Client: What chemical problem does this site on the Sphingobium head-tail adaptor protein pose?

Consultant: Its strands are crowded with arginines, interspersed with nonpolar side chains, so a binder must accommodate positive charge and greasy surface side by side. Every structure and binding verdict here comes from modeling, not measurement.

Client: The target sequence is: MALKAGELNRRIFLQMPVRAPNGRGGFTKGWSAPRPVRAKMVMLKGDEALQHNLVRKRQVWRVTLRYWPDIDVECRATYRGEVLAITSCDDPDGKRERIEMICETGVPA

The starting antibody Fv is: VH: EVQLLESGGGLVQPGGSLRLSCAASGFTFSGYTIMWVRQAPGKGLEWVSSIDADDDFTFYADTVKGRFTISRDNSKNTLYLQMNSLRAEDTAVYYCARGSRRRDNIFDYWGQGTLVTVSS VL: QSALTQPASVSGSPGQSITISCTGTSSGVRFEGPVSWYQQHPGKAPKLMIYDNSKRPSGVSNRFSGSKSGNTASLTISGLQAEDEADYYCSSYDDNADLVFGTGTKVTVL

Computed backbone of the complex, before any changes:
């Protein structure tokens, strides 16, 4: 089903991994500047309305973006200041029209 | 060189309509997000609407949603803002501005602006 | 509507450095994402001075520098000159994905 502009009613911030020299001939993992990206977000597990004033720290979201060629599970995402751990990232039809991600909040590193 | 030129501003009564135009040159028009930003006299900047590169998805500030329509004609390199049901608080200088190709919010080129006055 | 808070005015003498702050509010508005800064001289369109918190576009003097830490971004103008007298606006995003501008700062060169 085609993604519509009205469904992109949230914004996440994506950072791409970058390599930074560590001064000893190797690299450490750094992050690019955050890129604001419009997103569709659907909660799959955890219901803020049913938790009534409680902040759920472990939620599972389906996050849909317009297609970006370099997005994968090694990217870092944040939503409203909270890290979204990207557990899957896929172009569901291979048509390069959208990226669908499964993301989790509150997951220990 | 990149140029953006707004036109179509003027005096209009509340409830009226205007259509603004922004003529673009010096870049591949369809490859950029283009937007309208307004500034009421003596006030700060307010984002109004945008149309994204390639897929032409449109987005609107809540203050104008349902009343304003952004569009563009890539064959004429022209951006439009159709403004309906105008209110006194819509009085402002309206700028068109070029964003980045991948919808970054970097507005590196601005037009000179066109004044819209909504007054009885 | 949400806005990013800036001081209404900042002044300095020629050759001094000044800093303009840009802060999100604690009243449910989160200051999130990269910050841009715009300079606007009277009667003119805004001009992009800083993007991605600290990067300068081509043609912008290195006397302009930007930073962001936590909920506050800063624009620093070193070696203040008469032509720096203008209004300055920060820009970022609110919690609802909308682009927001700061309240604006008038810089006066004494």
């Amino acid at each position: 089903m085609a993604l519509k502009a009205g469904e992109l009613n949230r914004r996440i911030f994506l950072q791409m991994p970058v390599r930074a020299p560590n001064g000893r001939g190797g690299f450490t993992k750094g992050w690019s500047a955050p890129r604001p990206v419009r997103a569709k977000m659907v909660m799959l597990k955890g219901d803020e309305a049913l938790q009534h004033n409680l902040v759920r720290k472990r939620q599972v979201w389906r996050v849909t973006l317009r297609y970006w060629p370099d997005i994968d599970v090694e990217c870092r995402a944040t939503y409203r200041g909270e890290v979204l751990a990207i557990t899957s990232c896929d172009d569901p039809d291979g048509k390069r029209e959208r990226i669908e991600m499964i993301c989790e909040t509150g997951v220990p590193a | 060189e990149v140029q953006l030129l707004e036109s179509g501003g003027g005096l209009v009564q509340p409830g009226g309509s205007l259509r603004l135009s922004c003529a673009a040159s010096g870049f591949t028009f369809s490859g950029y997000t283009i937007m309208w930003v307004r500034q009421a006299p003596g006030k700060g900047l307010e984002w109004v609407s945008s149309i994204d590169a390639d897929d032409d998805f449109t987005f609107y500030a809540d203050t104008v949603k349902g009343r304003f329509t952004i569009s563009r004609d890539n064959s004429k390199n022209t951006l439009y803002l159709q403004m309906n049901s105008l209110r006194a608080e819509d009085t402002a200088v309206y700028y068109c501005a070029r964003g980045s190709r991948r919808r970054d919010n970097i507005f590196d080129y601005w037009g000179q602006g066109t004044l819209v006055t909504v007054s009885s | 509507q949400s806005a990013l808070t800036q001081p209404a005015s900042v002044s300095g003498s020629p050759g001094q450095s000044i800093t303009i702050s840009c802060t999100g509010t604690s009243s449910g508005v989160r200051f999130e994402g990269p910050v841009s800064w715009y300079q606007q001289h009277p009667g003119k369109a805004p001009k992009l001075m800083i993007y991605d918190n600290s990067k300068r576009p081509s043609g912008v003097s290195n006397r302009f520098s930007g930073s962001k830490s936590g909920n506050t971004a800063s624009l620093t103008i070193s070696g203040l000159q008469a032509e720096d007298e203008a209004d300055y606006y920060c820009s970022s995003y609110d919690d609802n994905a909308d682009l927001v501008f700061g309240t604006g700062t008038k810089v006066t060169v004494l």

Consultant: H: and L: mark its heavy and light chains, each numbered sequentially; unprefixed residues belong to the target. Each mutant is compared with the parent, the best design so far.

Client: What does L:Y93D do?

Consultant: It is predicted to destabilize the complex severely. The parent's CDR-L3 tyrosine lies against R11, F13 and P36, whereas the mutant has no reliable pose. Aspartate might suit the arginine, but probably cannot replace a ring covering the two nonpolar residues.

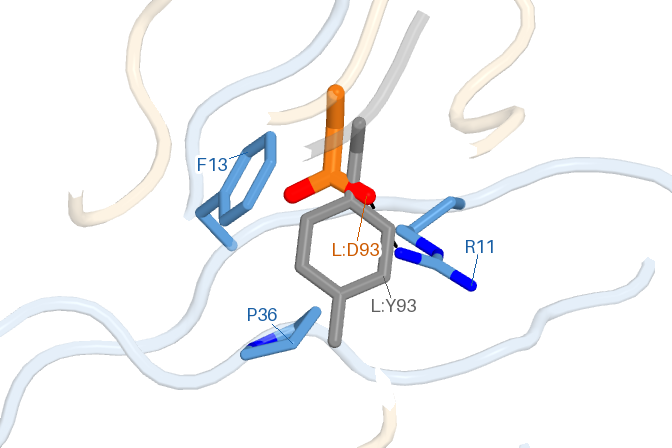
L:Y93D near R11, F13 and P36, with the old side chain gray, the new one orange and target residues blue. In every panel, a dashed line is a polar contact in that particular model; some don't hold up in repeat predictions, and the text doesn't count them.

Client: And H:R102Y, in CDR-H3?

Consultant: A large destabilization is predicted. The arginine rests against W68, and no dependable placement emerges with tyrosine. Arginine's flexible reach or its cation's attraction to the tryptophan ring may matter.

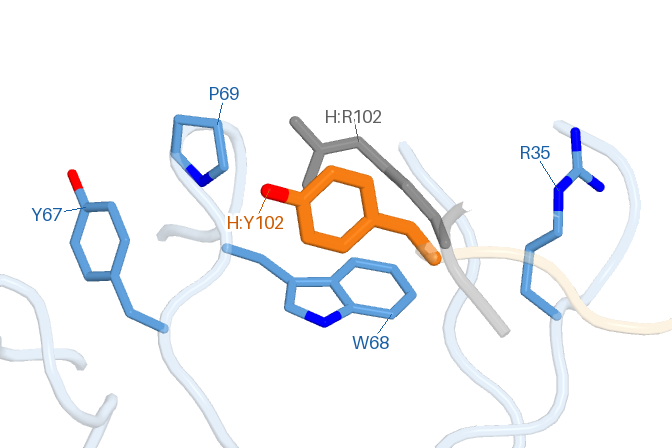
H:R102Y with R35, Y67, W68 and P69.

Client: What about H:D52V?

Consultant: This is predicted to destabilize the complex greatly. The CDR-H2 aspartate forms a salt bridge with R66, which valine cannot do. That plausibly explains why the model finds no convincing arrangement.

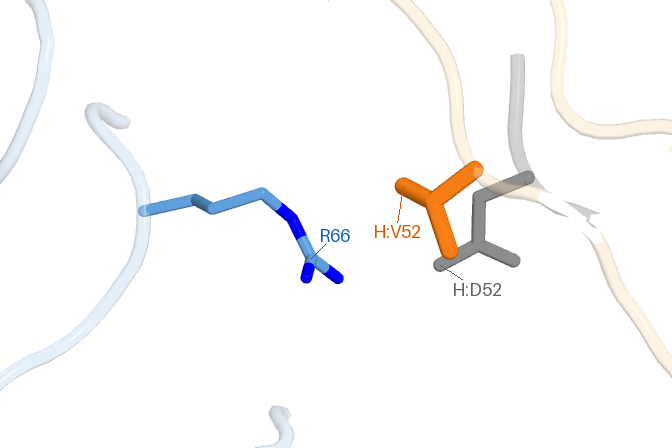
H:D52V beside R66.

Client: How does H:F59R fare?

Consultant: It is predicted to destabilize the complex. The phenylalanine contacts A5, L8 and R38. The mutant's pose is uncertain, but arginine presumably fits that nonpolar patch poorly and brings positive charge near R38.

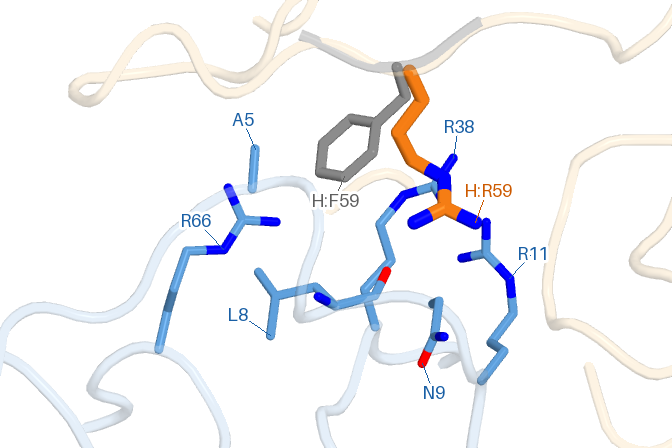
H:F59R laid onto the parent's pose, with A5, L8, R38 and R66.

Client: Suppose we combine H:D104Q, L:E32N and L:G33M?

Consultant: Together they are predicted to destabilize the complex sharply. In the parent, H:D104 pairs with R35, L:G33 grazes F13, and L:E32 lies against F13 and R80 while hydrogen-bonding to the backbone of R80 and G81. Losing two acids could hurt here, but the pose is unresolved and no single replacement can be blamed.

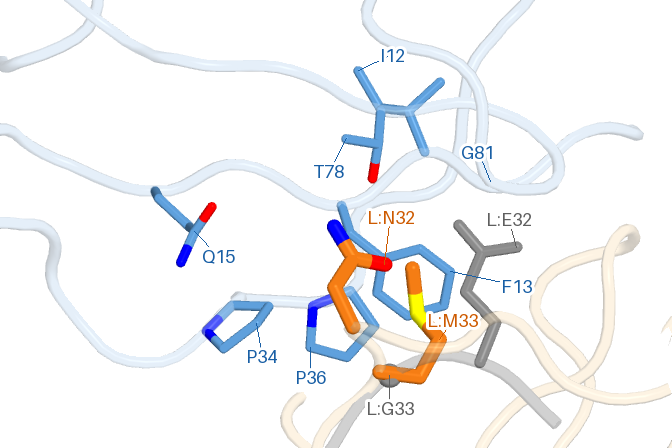
L:E32N and L:G33M laid onto the parent's pose, near F13, P34 and G81.

Client: What happens with L:P34M?

Consultant: The prediction is a heavily destabilized complex. This CDR-L1 proline nestles against the target's F13, P34 and P36. Methionine is also nonpolar, yet yields no trustworthy pose, perhaps because it is longer and more flexible.

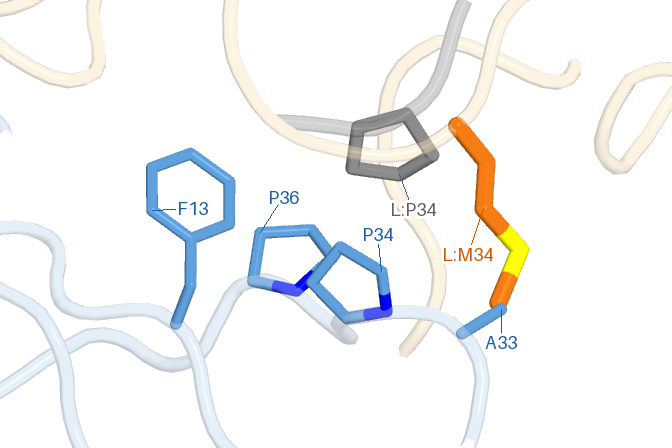
L:P34M with the target's F13, P34 and P36.

Client: And L:P34I?

Consultant: Isoleucine is also predicted to destabilize the complex greatly, with no settled pose against that patch. Both results suggest that proline's compact ring, or its restraint on the loop, matters beyond hydrophobicity.

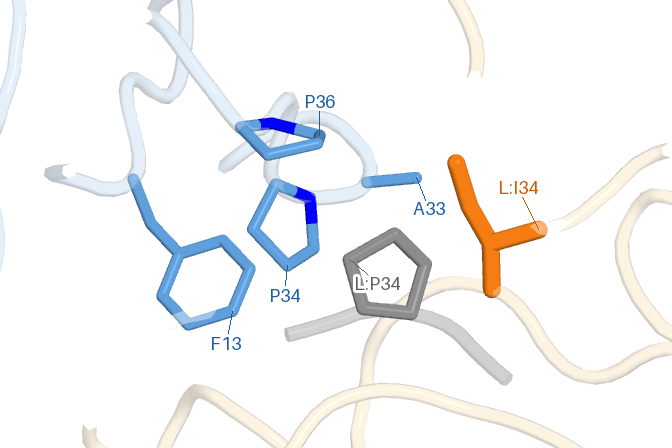
L:P34I with the target's F13, P34 and P36.

Client: What of H:D52Q, L:E32S and L:G33N?

Consultant: The set is predicted to destabilize the complex severely, and its placement is unclear. Glutamine cannot keep the salt bridge to R66, serine may not reach the backbone of R80 and G81, and asparagine adds bulk beside F13. Their effects cannot be separated.

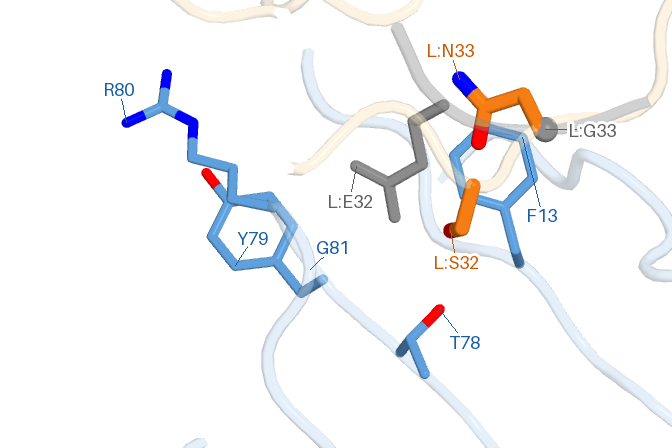
L:E32S and L:G33N laid onto the parent's pose, near F13, R80 and G81.

Client: How about H:R102F, L:E32Y and L:Y93I?

Consultant: Major destabilization is predicted, without a credible pose. The replacements disturb the contact with W68, the hydrogen bonds around R80, and the ring over R11, F13 and P36. Any of these could be responsible.

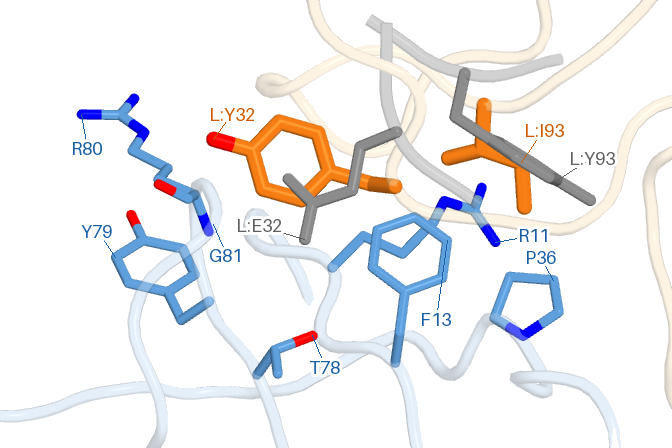
L:E32Y and L:Y93I laid onto the parent's pose, with R11, F13, P36 and R80.

Client: And H:D55L, H:R102I and L:D95M together?

Consultant: They are predicted to destabilize the complex drastically. In the parent, H:D55 also bridges to R66, H:R102 meets W68, and L:D95 just brushes R80. Making all three nonpolar probably spoils the charge match, though the mutant cannot be placed well enough to tell.

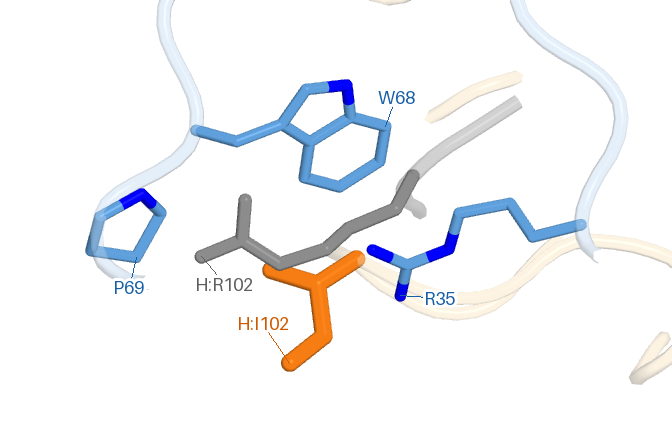
H:R102I with R35, W68 and P69.

Client: What does L:Y93L give?

Consultant: A strongly destabilized complex is predicted, again with an uncertain pose. Since aspartate, leucine and, in combination, isoleucine all fare badly, I infer that R11, F13 and P36 favor tyrosine's broad, flat side chain.

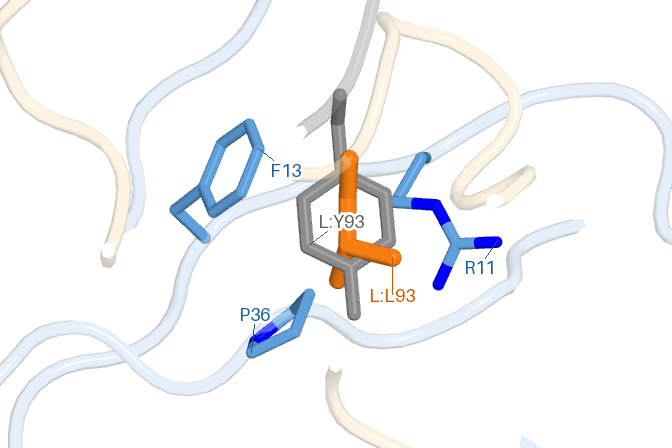
L:Y93L laid onto the parent's pose, near R11, F13 and P36.

Client: What about L:F31L?

Consultant: It is predicted to stabilize the complex and becomes the parent. Neither side chain touches the target consistently, and H:R103 now approaches the like-charged R35, so the contacts do not explain the gain. An effect on CDR-L1's shape is possible.

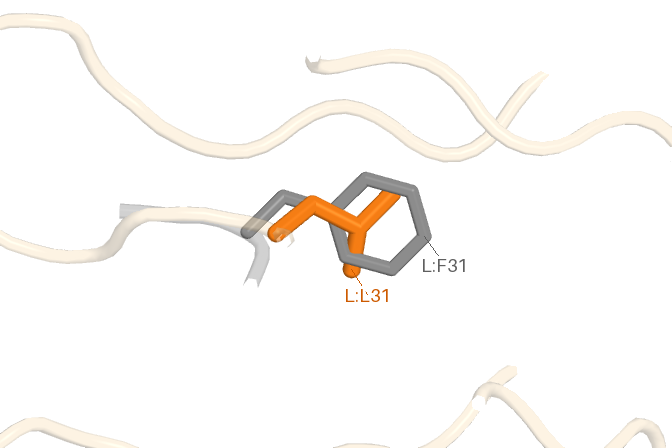
L:F31L, with no target residue close enough to draw.

Client: On that parent, how do H:F59D, H:D104N and L:G33K fare?

Consultant: They are predicted to destabilize the complex greatly. H:D59 trades the ring's contacts with A5, L8 and R38 for a salt bridge to R11. H:N104 loses the bridges that aspartate makes to R11 and R38 in this parent, while L:K33 lies against F13 and P34. The binder shifts: H:D52 swaps R66 for R38, H:D55 also pairs with R38, and H:F57 leaves A5 and R66 for R38. Apparently the new salt bridges cannot repay the losses.

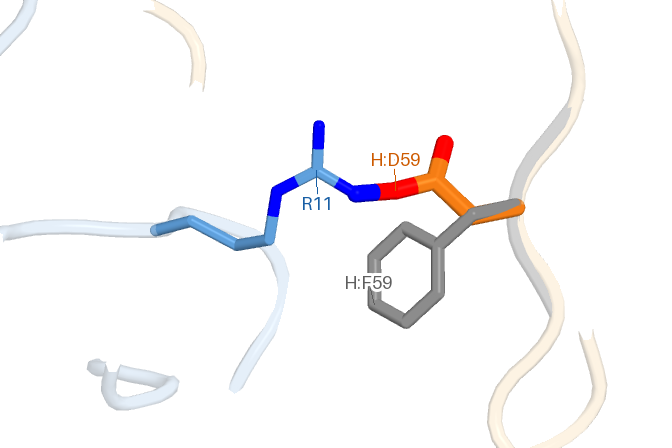
H:F59D near R11, with the old binder laid onto the new pose.

Client: And H:D52E, L:G33K and L:A97G?

Consultant: This combination is predicted to destabilize the complex. Glutamate keeps the charge but loses the bridge to R66, suggesting that length matters too. Lysine gains contact with F13. Glycine retains the backbone hydrogen bond to R11, but loses the one to R38 and alanine's packing against R10, R11 and R38. H:D104's bridges also vanish, so the cause is ambiguous.

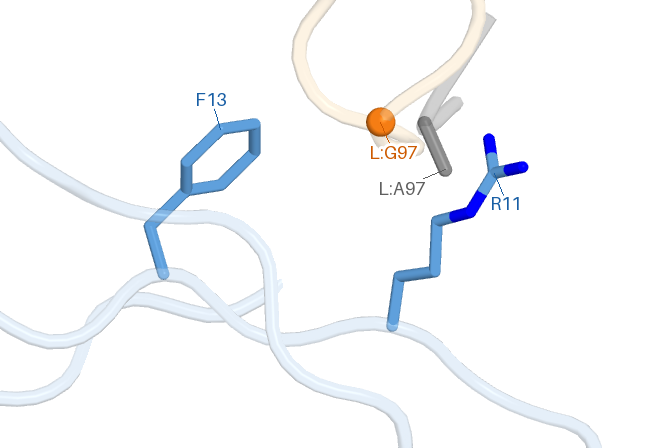
L:A97G near R11 and F13, with the old binder laid onto the new pose.

Client: What do L:V35I, L:N96D and L:L99A do?

Consultant: They are predicted to stabilize the complex, and all are kept. L:N96 only skims N9, R10 and R80, whereas L:D96 sits against N9 and forms a salt bridge with R38. The other two positions make no lasting target contact, before or after. L:D94 gains a backbone hydrogen bond to R11, H:R103 moves from R35 toward R66, and H:D104 loses its bridges to R11 and R38. The new acid is a plausible contributor, but no mutant isolates it.

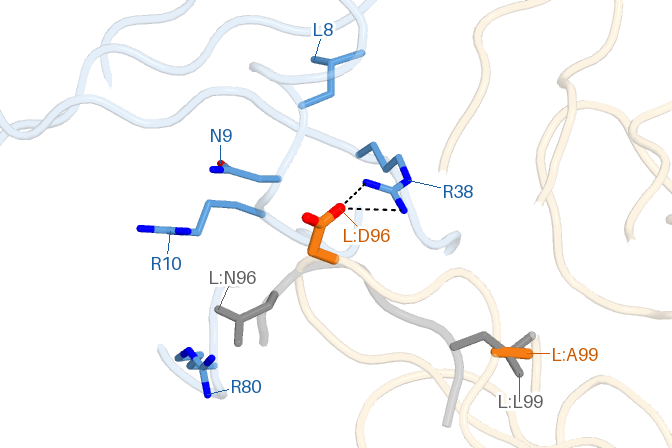
L:N96D and L:L99A with N9, R10, R38 and R80.

Client: Which design is best overall?

Consultant: That last mutant, carrying L:F31L, L:V35I, L:N96D and L:L99A. Its complex is predicted to be far more stable than the starting one, with moderate confidence in the interface.

Its sequence is: VH: EVQLLESGGGLVQPGGSLRLSCAASGFTFSGYTIMWVRQAPGKGLEWVSSIDADDDFTFYADTVKGRFTISRDNSKNTLYLQMNSLRAEDTAVYYCARGSRRRDNIFDYWGQGTLVTVSS VL: QSALTQPASVSGSPGQSITISCTGTSSGVRLEGPISWYQQHPGKAPKLMIYDNSKRPSGVSNRFSGSKSGNTASLTISGLQAEDEADYYCSSYDDDADAVFGTGTKVTVL

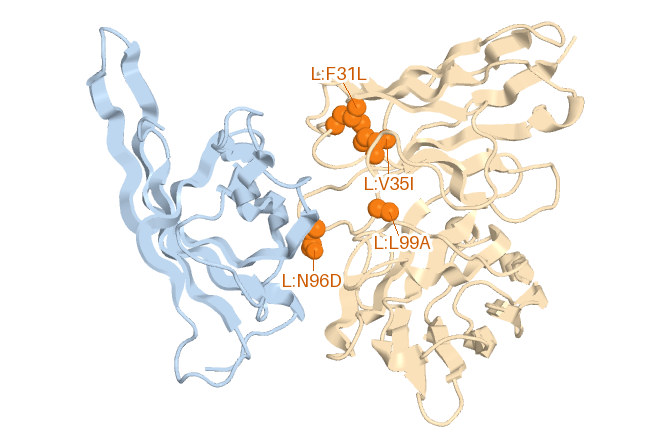
The final complex, with the target pale blue, the binder pale orange and changed side chains as orange spheres.

Client: So what does this target want from a binder?

Consultant: The predictions favor short acids facing its arginines: H:D52 and H:D55 at R66, L:D95 at R80, L:D96 at R38, and L:D98 at R11 and R38. Hydrogen bonds link L:E32 to G81's backbone, and the backbones of L:D94 and L:A97 to R11. The nonpolar patches favor rings: H:F57 and H:F59 over A5 and L8, with L:Y93 and L:P34 around F13. Keep arginine at H:102, whose final contact is a backbone hydrogen bond to R35. Some of these preferences rest only on modeled contacts or combined replacements.

The predictions argue against neutralizing or lengthening H:D52, putting charge at H:F59 or L:Y93, and treating aliphatic side chains as substitutes for L:Y93 or L:P34. They leave more room at positions that initially make little or no contact.